Substitutions in a minibinder against Hymenobacter LptC

The binder covers an exposed strand edge and the neighbouring side chains of LptC, the periplasmic protein of the lipopolysaccharide export ABC transporter. All structures here are computed, and every statement about binding is a prediction drawn from a modelled interface, not a measurement.

Target sequence: MKSGQWLAGWLLMGPVLLSAGCHKADEVAAKPIDYQGPTVETRNVLLLYSDSARLRVRLKAPLEQGFESGDRVYPEGVALTFMDQEGETVANTITGKYGRYQRNQNLFTIRGDVRVTNVAKQQRMNTEEAFYDQNKASIYTKPETEIKVTTPTEVLTGRGLTANQDFSLYKILDPTGEFTVQEGSPVAAPVTLSTDTAP

Starting binder sequence: MKEITIRIRRLKDGKLKVTISFKNGEELPNSNSNLQAYLAQVKDLLDEDDDIELTIKPENDDDDEWVERTLRKIEKYLRKKR

Predicted starting complex, target first:
Amino acid sequence: MKSGQWLAGWLLMGPVLLSAGCHKADEVAAKPIDYQGPTVETRNVLLLYSDSARLRVRLKAPLEQGFESGDRVYPEGVALTFMDQEGETVANTITGKYGRYQRNQNLFTIRGDVRVTNVAKQQRMNTEEAFYDQNKASIYTKPETEIKVTTPTEVLTGRGLTANQDFSLYKILDPTGEFTVQEGSPVAAPVTLSTDTAP
Amino acid sequence: MKEITIRIRRLKDGKLKVTISFKNGEELPNSNSNLQAYLAQVKDLLDEDDDIELTIKPENDDDDEWVERTLRKIEKYLRKKR
């Protein structure tokens, strides 16, 4: 019993001939190959990325433009929030006036008044352009990009930064650190940080 | 060729400003940045590489006694061999 094996297949092809007259399908199903504008726009975007039922990353933006390539652009600003390992508190953030996601590279580019924070250490990095590499879980700048890292007690400046995703470890090329010291020893003698100046 | 410069001056509010600058391709890992951690890293670098030029000086010519005492403490710490 080999019902429909044959002739049905032929018939299905013929009549279902979505015939060239289906111009609507072409217009709806695909955009022209040379079309370079966004195919989807979404306002007030909130994206939650979770791993094993734990929130890992939150993305917020006023406008997301999606492209056929899978790339995304955030022309009105972007905020990435990275959660701690438990998914309960914010570990660090990245914000900027413009964002771009390149799907082929799994790479975010953030530009314009870029601010990266580490909440636990009260650290902020300021720069004009930074990259977040999802594959390596790292944050970096170009080698020539000026950066500034600020804590309550110190200011670090330099060119070229690389860091892990939660900004707990970072390297700066040819840094300059400025430290403000009250009366007492600034030396790394760990213990009794005497407040007197008499040693 | 690698250079580390430490400069110190008195601020108007009575505090000291310590500036540590690195030149010529030195990357400084910073996981717990404060002055003590930086000085420890500088010491580790100096212990590992004899070709690093270290300069420790006042930032201006004000002959401040506290600046001079702090310079001496930092230099003693950094140049002390283990």
């Amino acid at each position: 019993m080999k019902s429909g094996q044959w002739l049905a297949g032929w018939l299905l092809m013929g009549p279902v001939l979505l015939s060239a007259g289906c111009h609507k399908a072409d217009e709806v199903a695909a955009k022209p190959i040379d079309y370079q504008g966004p195919t989807v726009e979404t306002r007030n975007v909130l994206l939650l990325y979770s791993d094993s039922a734990r929130l890992r990353v939150r993305l917020k933006a006023p406008l997301e433009q999606g492209f056929e390539s899978g790339d995304r652009v955030y022309p009105e600003g972007v905020a990435l929030t990275f959660m701690d390992q438990e998914g309960e508190t914010v570990a660090n953030t990245i914000t900027g006036k413009y964002g771009r996601y390149q799907r082929n590279q799994n790479l975010f580019t953030i530009r314009g008044d870029v601010r990266v924070t580490n909440v636990a250490k009260q650290q902020r990095m300021n720069t004009e352009e930074a990259f977040y590499d999802q594959n390596k879980a790292s944050i970096y700048t170009k080698p020539e990009t000026e950066i500034k890292v600020t804590t309550p007690t110190e200011v670090l400046t330099g060119r070229g930064l690389t860091a892990n995703q939660d900004f707990s470890l970072y390297k700066i090329l040819d840094p300059t650190g400025e430290f403000t010291v009250q009366e007492g020893s600034p030396v790394a003698a760990p213990v009794t940080l005497s407040t007197d100046t008499a040693p | 060729m690698k250079e580390i410069t430490i400069r110190i001056r008195r601020l108007k509010d009575g505090k000291l400003k310590v500036t540590i600058s690195f030149k010529n391709g030195e990357e400084l890992p910073n996981s717990n940045s404060n002055l003590q951690a930086y000085l420890a890293q500088v010491k580790d670098l100096l212990d590992e590489d004899d070709d690093i030029e270290l300069t420790i000086k006042p930032e201006n010519d004000d002959d401040d006694e506290w600046v001079e005492r702090t310079l001496r403490k930092i230099e003693k710490y950094l140049r002390k061999k283990r």

The binder has 82 residues, and every residue numbered above that belongs to the target. Its second strand pairs with target Pro175 to Val181, a turn meets Asp174, and its third strand continues along Ile172 and Tyr170. Its first helix lies over Leu156 and Phe179. Each trial modifies the running best, initially the starting design, and is compared with it.

Trial 1. Q36E changes a glutamine in the binder's first helix that rests against target Ala188. Predicted binding is essentially unchanged, and the substitution is not kept. The glutamate only grazes Val187 and Ala189, and binder Ser33 loses its hydrogen bond to Glu154. Neither original contact appears essential.

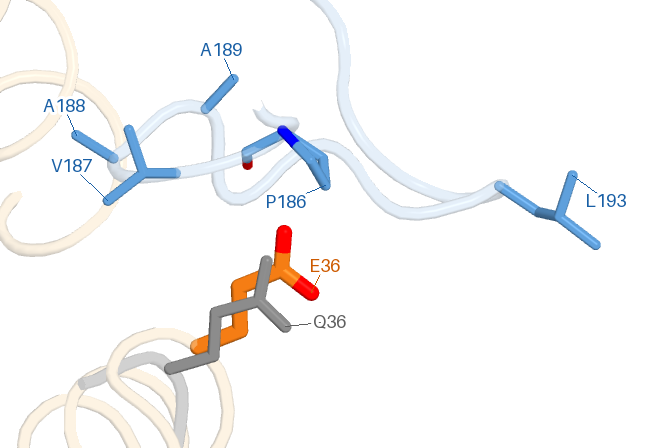
Q36E near target Val187, Ala188 and Ala189, with the old side chain gray, the new one orange and target residues blue. Each close-up shows one of several predicted models, with close polar atoms joined by dashes; only those that persist from model to model count as bonds in the text.

Trial 2. V18S alters the binder's second strand where its backbone hydrogen-bonds to that of target Phe179. It is predicted to weaken binding greatly and is discarded. The variant cannot be placed reliably on the target. Valine favors a strand conformation and buries well, so a small polar serine may destabilize the pairing segment.

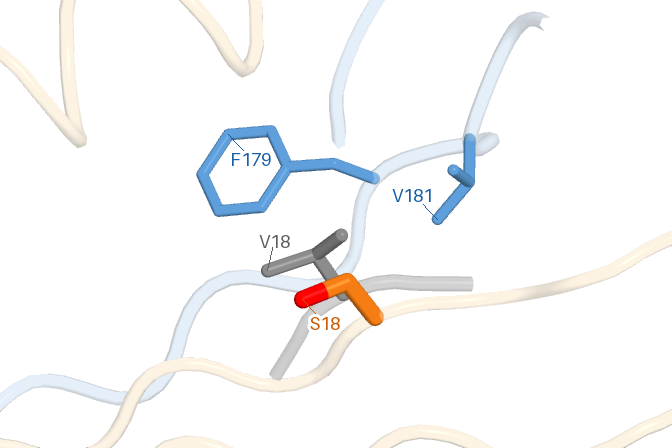
V18S with target Phe179 and Val181.

Trial 3. E27S shortens a third-strand residue that only brushes target Lys171, Ile172 and Leu173. The prediction hardly moves, and Glu27 stays. Serine hydrogen-bonds to the Ile172 backbone and contacts Lys171 and Pro175, but binder Glu26 and Asn30 lose backbone bonds to Asp174 and Tyr170. The gains and losses may cancel.

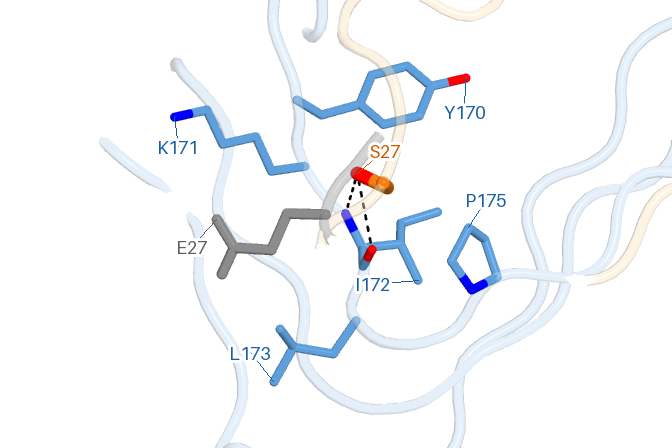
E27S beside target Lys171, Ile172 and Pro175.

Trial 4. G25W replaces the turn glycine whose backbone hydrogen-bonds to target Asp174. A large weakening of binding is predicted, so glycine remains. No dependable complex emerges. The turn probably needs backbone angles that glycine adopts easily, or lacks room for an indole ring.

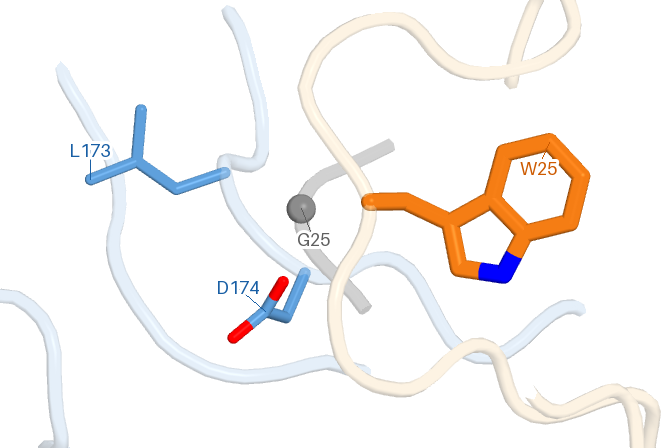
G25W with target Leu173 and Asp174.

Trial 5. L11F enlarges a first-strand residue in marginal contact with target Thr180. Binding is predicted to stay about the same, and the substitution is dropped. Phenylalanine makes no consistent target contact, suggesting a peripheral position. Elsewhere, binder Lys17 gains a salt bridge with Glu178 and a hydrogen bond to Thr180, while Ser33 loses its bond to Glu154.

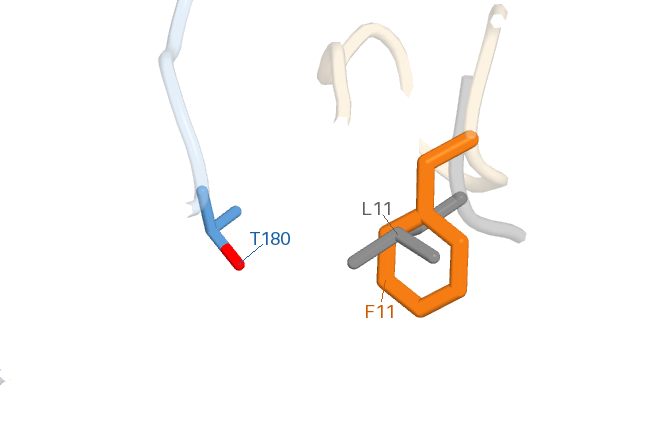
L11F near target Thr180.

Trial 6. Y38R exchanges a first-helix tyrosine lying against target Leu156 and Phe179. This is predicted to strengthen binding, and the variant becomes the running best. Arginine keeps the Phe179 contact and forms a salt bridge with Glu154, while binder Ser33 and Trp66 gain contacts with Thr153 and Val181, respectively. Arginine likely suits the site because its aliphatic stem can cover a hydrophobic surface while its charged tip reaches the adjacent carboxylate.

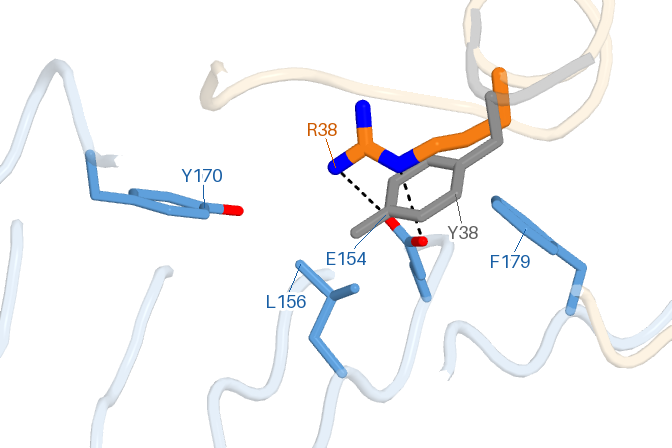
Y38R among target Glu154, Leu156, Tyr170 and Phe179.

Trial 7. F22H changes the second-strand residue that sits against target Pro175 and pairs with its backbone. The substitution is predicted to weaken binding and is set aside. Histidine preserves both interactions and also touches Asp174, so lost contacts do not explain the result. Its smaller, more polar ring may be a poorer partner for proline.

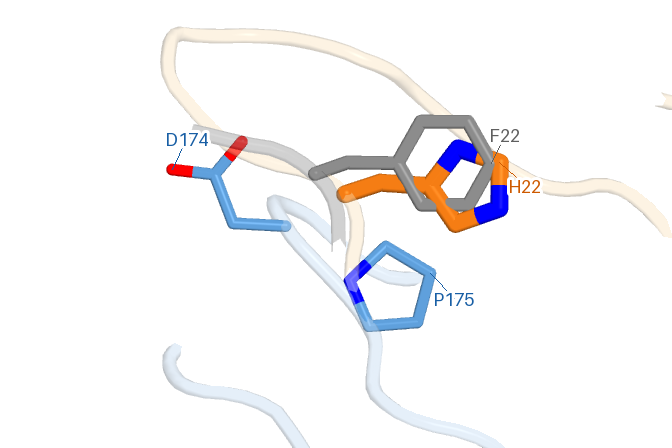
F22H with target Asp174 and Pro175.

Trial 8. A40I adds bulk at a first-helix position with no consistent target contact. Predicted binding is little affected, and alanine is retained. Isoleucine does not engage the target either, which probably explains the indifference.

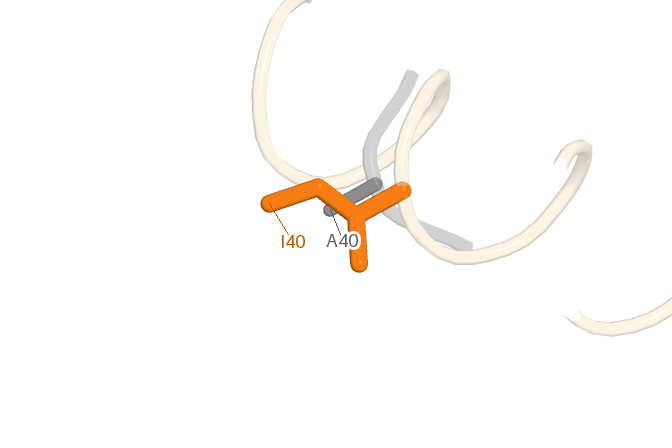
A40I, with no target residue close enough to be drawn.

Trial 9. P29V replaces a third-strand proline lying loosely beside target Tyr170 and Lys171. The variant is predicted to strengthen binding and takes over as the running best, with Arg38 retained. Valine settles against Lys171, although binder Ile20 and Trp66 lose contact with Phe179 and Val181, respectively. A β-branched residue with a free backbone NH plausibly makes a more regular strand than proline does.

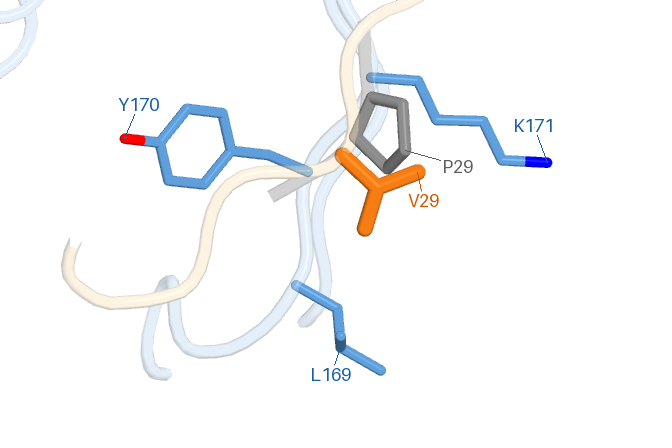
P29V beside target Leu169, Tyr170 and Lys171.

Trial 10. E27M places methionine where the binder's glutamate skims target Lys171 and Ile172. No appreciable change in binding is predicted, and the running best stands. Methionine pairs with the Ile172 backbone and touches Pro175, while binder Glu26 and Leu28 meet Lys171 and Leu169, respectively. As with serine, closer contact here is evidently not enough.

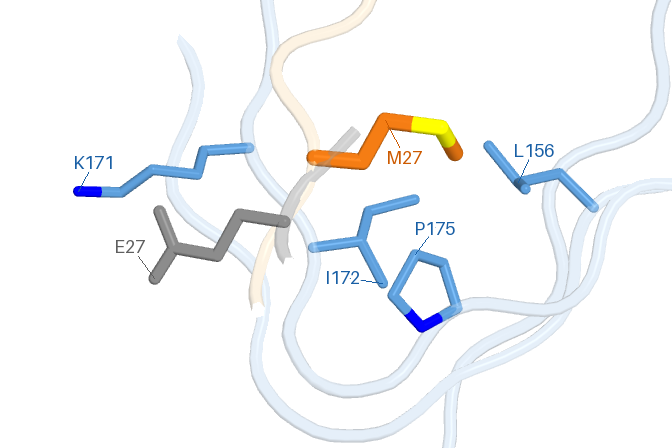
E27M with target Lys171, Ile172 and Pro175.

Trial 11. F22N puts a small amide in place of the binder ring that covers target Pro175. It is predicted to weaken binding severely and is rejected. The binder's position becomes uncertain. Together with the milder loss for histidine, this suggests that the site prefers a large nonpolar ring, whether for contact with the proline or for the binder's own fold.

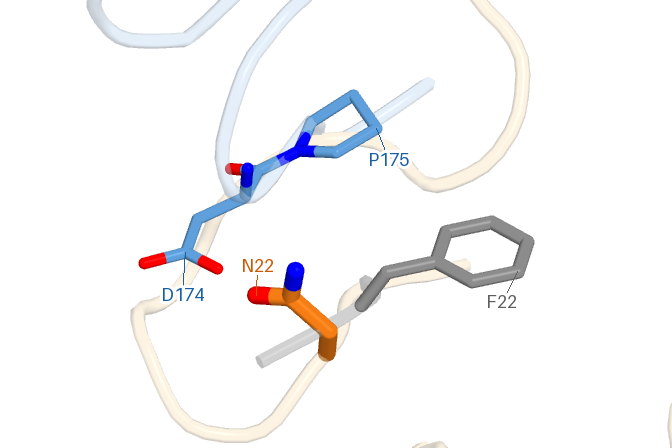
F22N laid onto the earlier design's pose, with target Asp174 and Pro175.

Trial 12. G25P/S31F changes both the glycine bonded to target Asp174 and a loop serine in faint contact with Lys121 and Ser168. The pair is predicted to weaken binding sharply, and neither is kept. No trustworthy binding arrangement results. Proline could distort the turn, consistent with the glycine preference suggested by G25W, but the two effects cannot be separated.

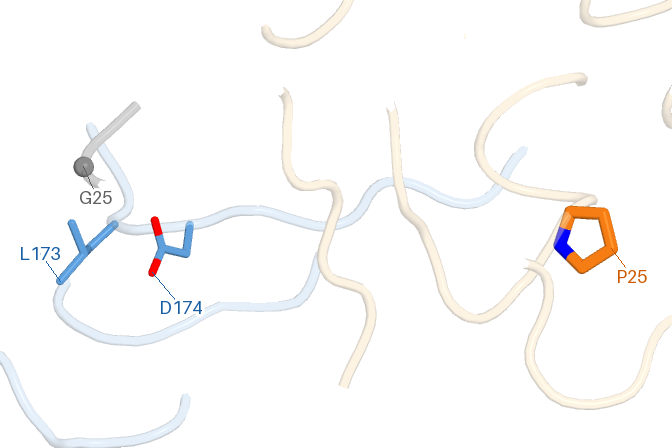
G25P laid onto the earlier design's pose, with target Leu173 and Asp174.

Trial 13. L35V trims a first-helix leucine that touches target Phe179 and Val187. The change is about neutral for predicted binding and is not adopted. Valine reaches both partners, so a smaller hydrophobic side chain seems sufficient.

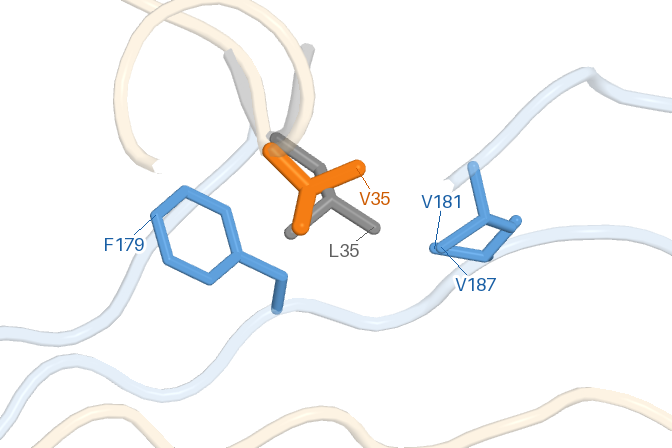
L35V with target Phe179, Val181 and Val187.

Trial 14. N30P replaces a third-strand asparagine that lies against target Tyr170 and hydrogen-bonds to it, including backbone to backbone. Predicted binding holds level, leaving the running best as it is. Proline gives up those bonds but contacts Leu156 and Tyr170, and binder Glu26 and Leu28 gain backbone bonds to Asp174 and Ile172, respectively. These may compensate.

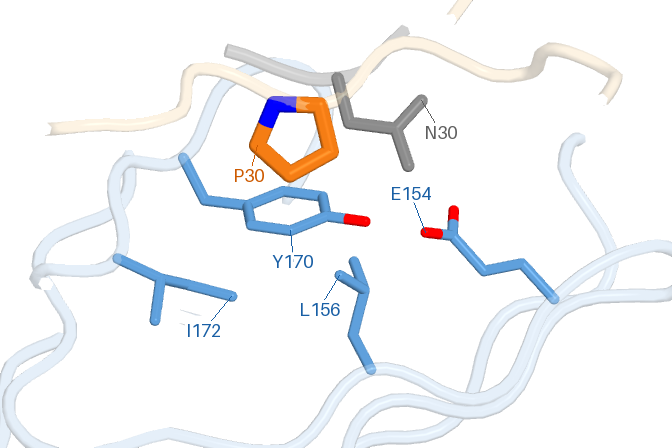
N30P near target Leu156, Tyr170 and Ile172.

Trial 15. R38M removes the charge from the binder residue that pairs with target Glu154 and leans on Phe179. This is predicted to weaken binding markedly, so arginine stays. Methionine still touches Phe179, but the salt bridge is gone. Since arginine also outperforms tyrosine, the charge pair is the likely source of its advantage.

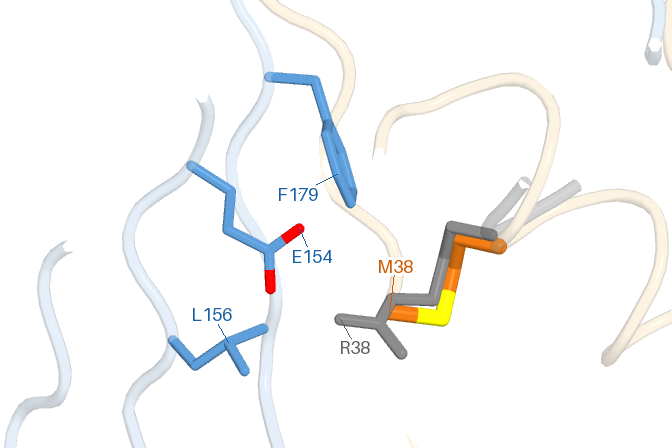
R38M with target Glu154, Leu156 and Phe179.

Trial 16. L16Y alters a second-strand residue whose backbone pairs with target Val181. Binding is predicted to remain comparable, and leucine is kept. Tyrosine maintains the pairing and touches Glu183, which also gains a backbone bond from binder Gly14, while Trp66 loses contact with Gln182. The position seems to tolerate either large side chain.

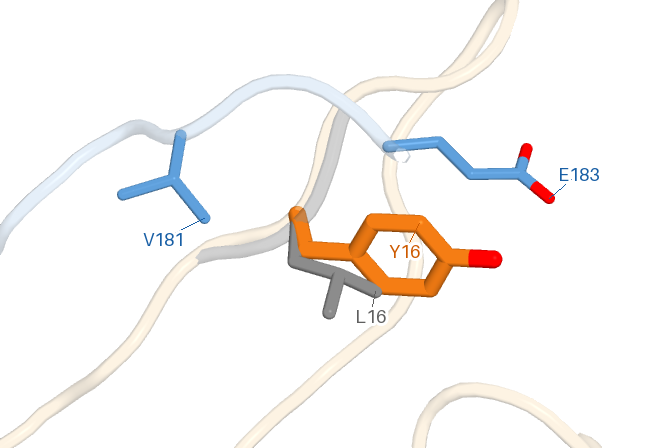
L16Y with target Val181 and Glu183.

Trial 17. E27M/N30R changes the glutamate that skims target Lys171 and Ile172 along with the asparagine bonded to Tyr170. Together they are predicted to strengthen binding, and both enter the running best. Met27 again pairs with Ile172 and touches Pro175, whereas Arg30 only brushes Ser168 and Leu169. Binder Glu26 and Leu28 gain contacts with Lys171 and Leu169, and Ser31 pairs with the Ser168 backbone, so the third strand may seat better overall. E27M alone is neutral and N30R is not tried alone, so the gain could reflect arginine or the combination.

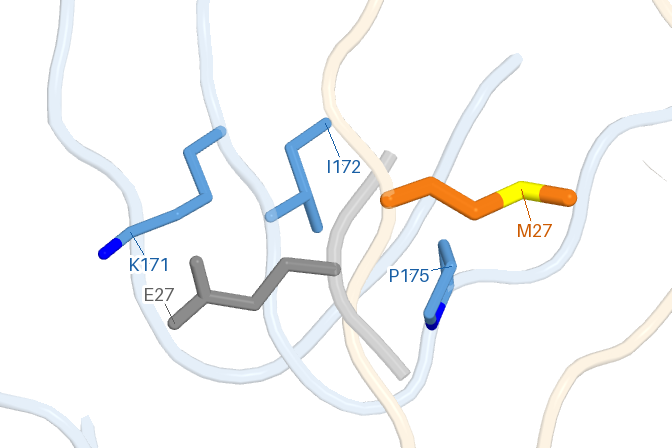
E27M with target Lys171, Ile172 and Pro175.

The best design overall carries E27M/P29V/N30R/Y38R. It is predicted to bind far more strongly than the starting design, and its interface is modelled with confidence.

Final binder sequence: MKEITIRIRRLKDGKLKVTISFKNGEMLVRSNSNLQARLAQVKDLLDEDDDIELTIKPENDDDDEWVERTLRKIEKYLRKKR

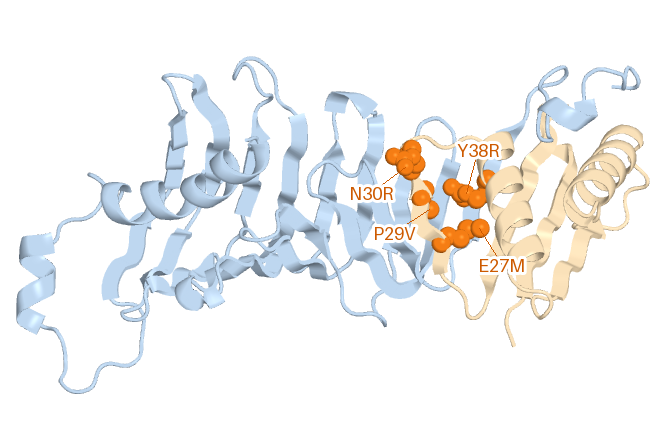
The final complex, with the target pale blue, the binder pale orange and side chains that differ from the start as orange spheres.

Against this target, the predictions favor extended backbone pairing. Binder residues 16, 18, 20 and 22 pair with target Val181, Phe179, Gly177 and Pro175, and residues 25, 27, 29 and 31 continue along Asp174, Ile172, Tyr170 and Ser168. The preferred side chains are strand-forming valines at 18 and 29, a nonpolar aromatic ring at 22, glycine in the turn at 25, and arginine at 38 to span Phe179 and Glu154. Met27 and Arg30 are favored as a pair, and either leucine or valine serves at 35.

The predictions argue against serine at 18, polar replacements at 22, bulk at 25, proline at 29 and an uncharged residue at 38. The substitutions tried at 11, 16, 36 and 40 offer no expected gain.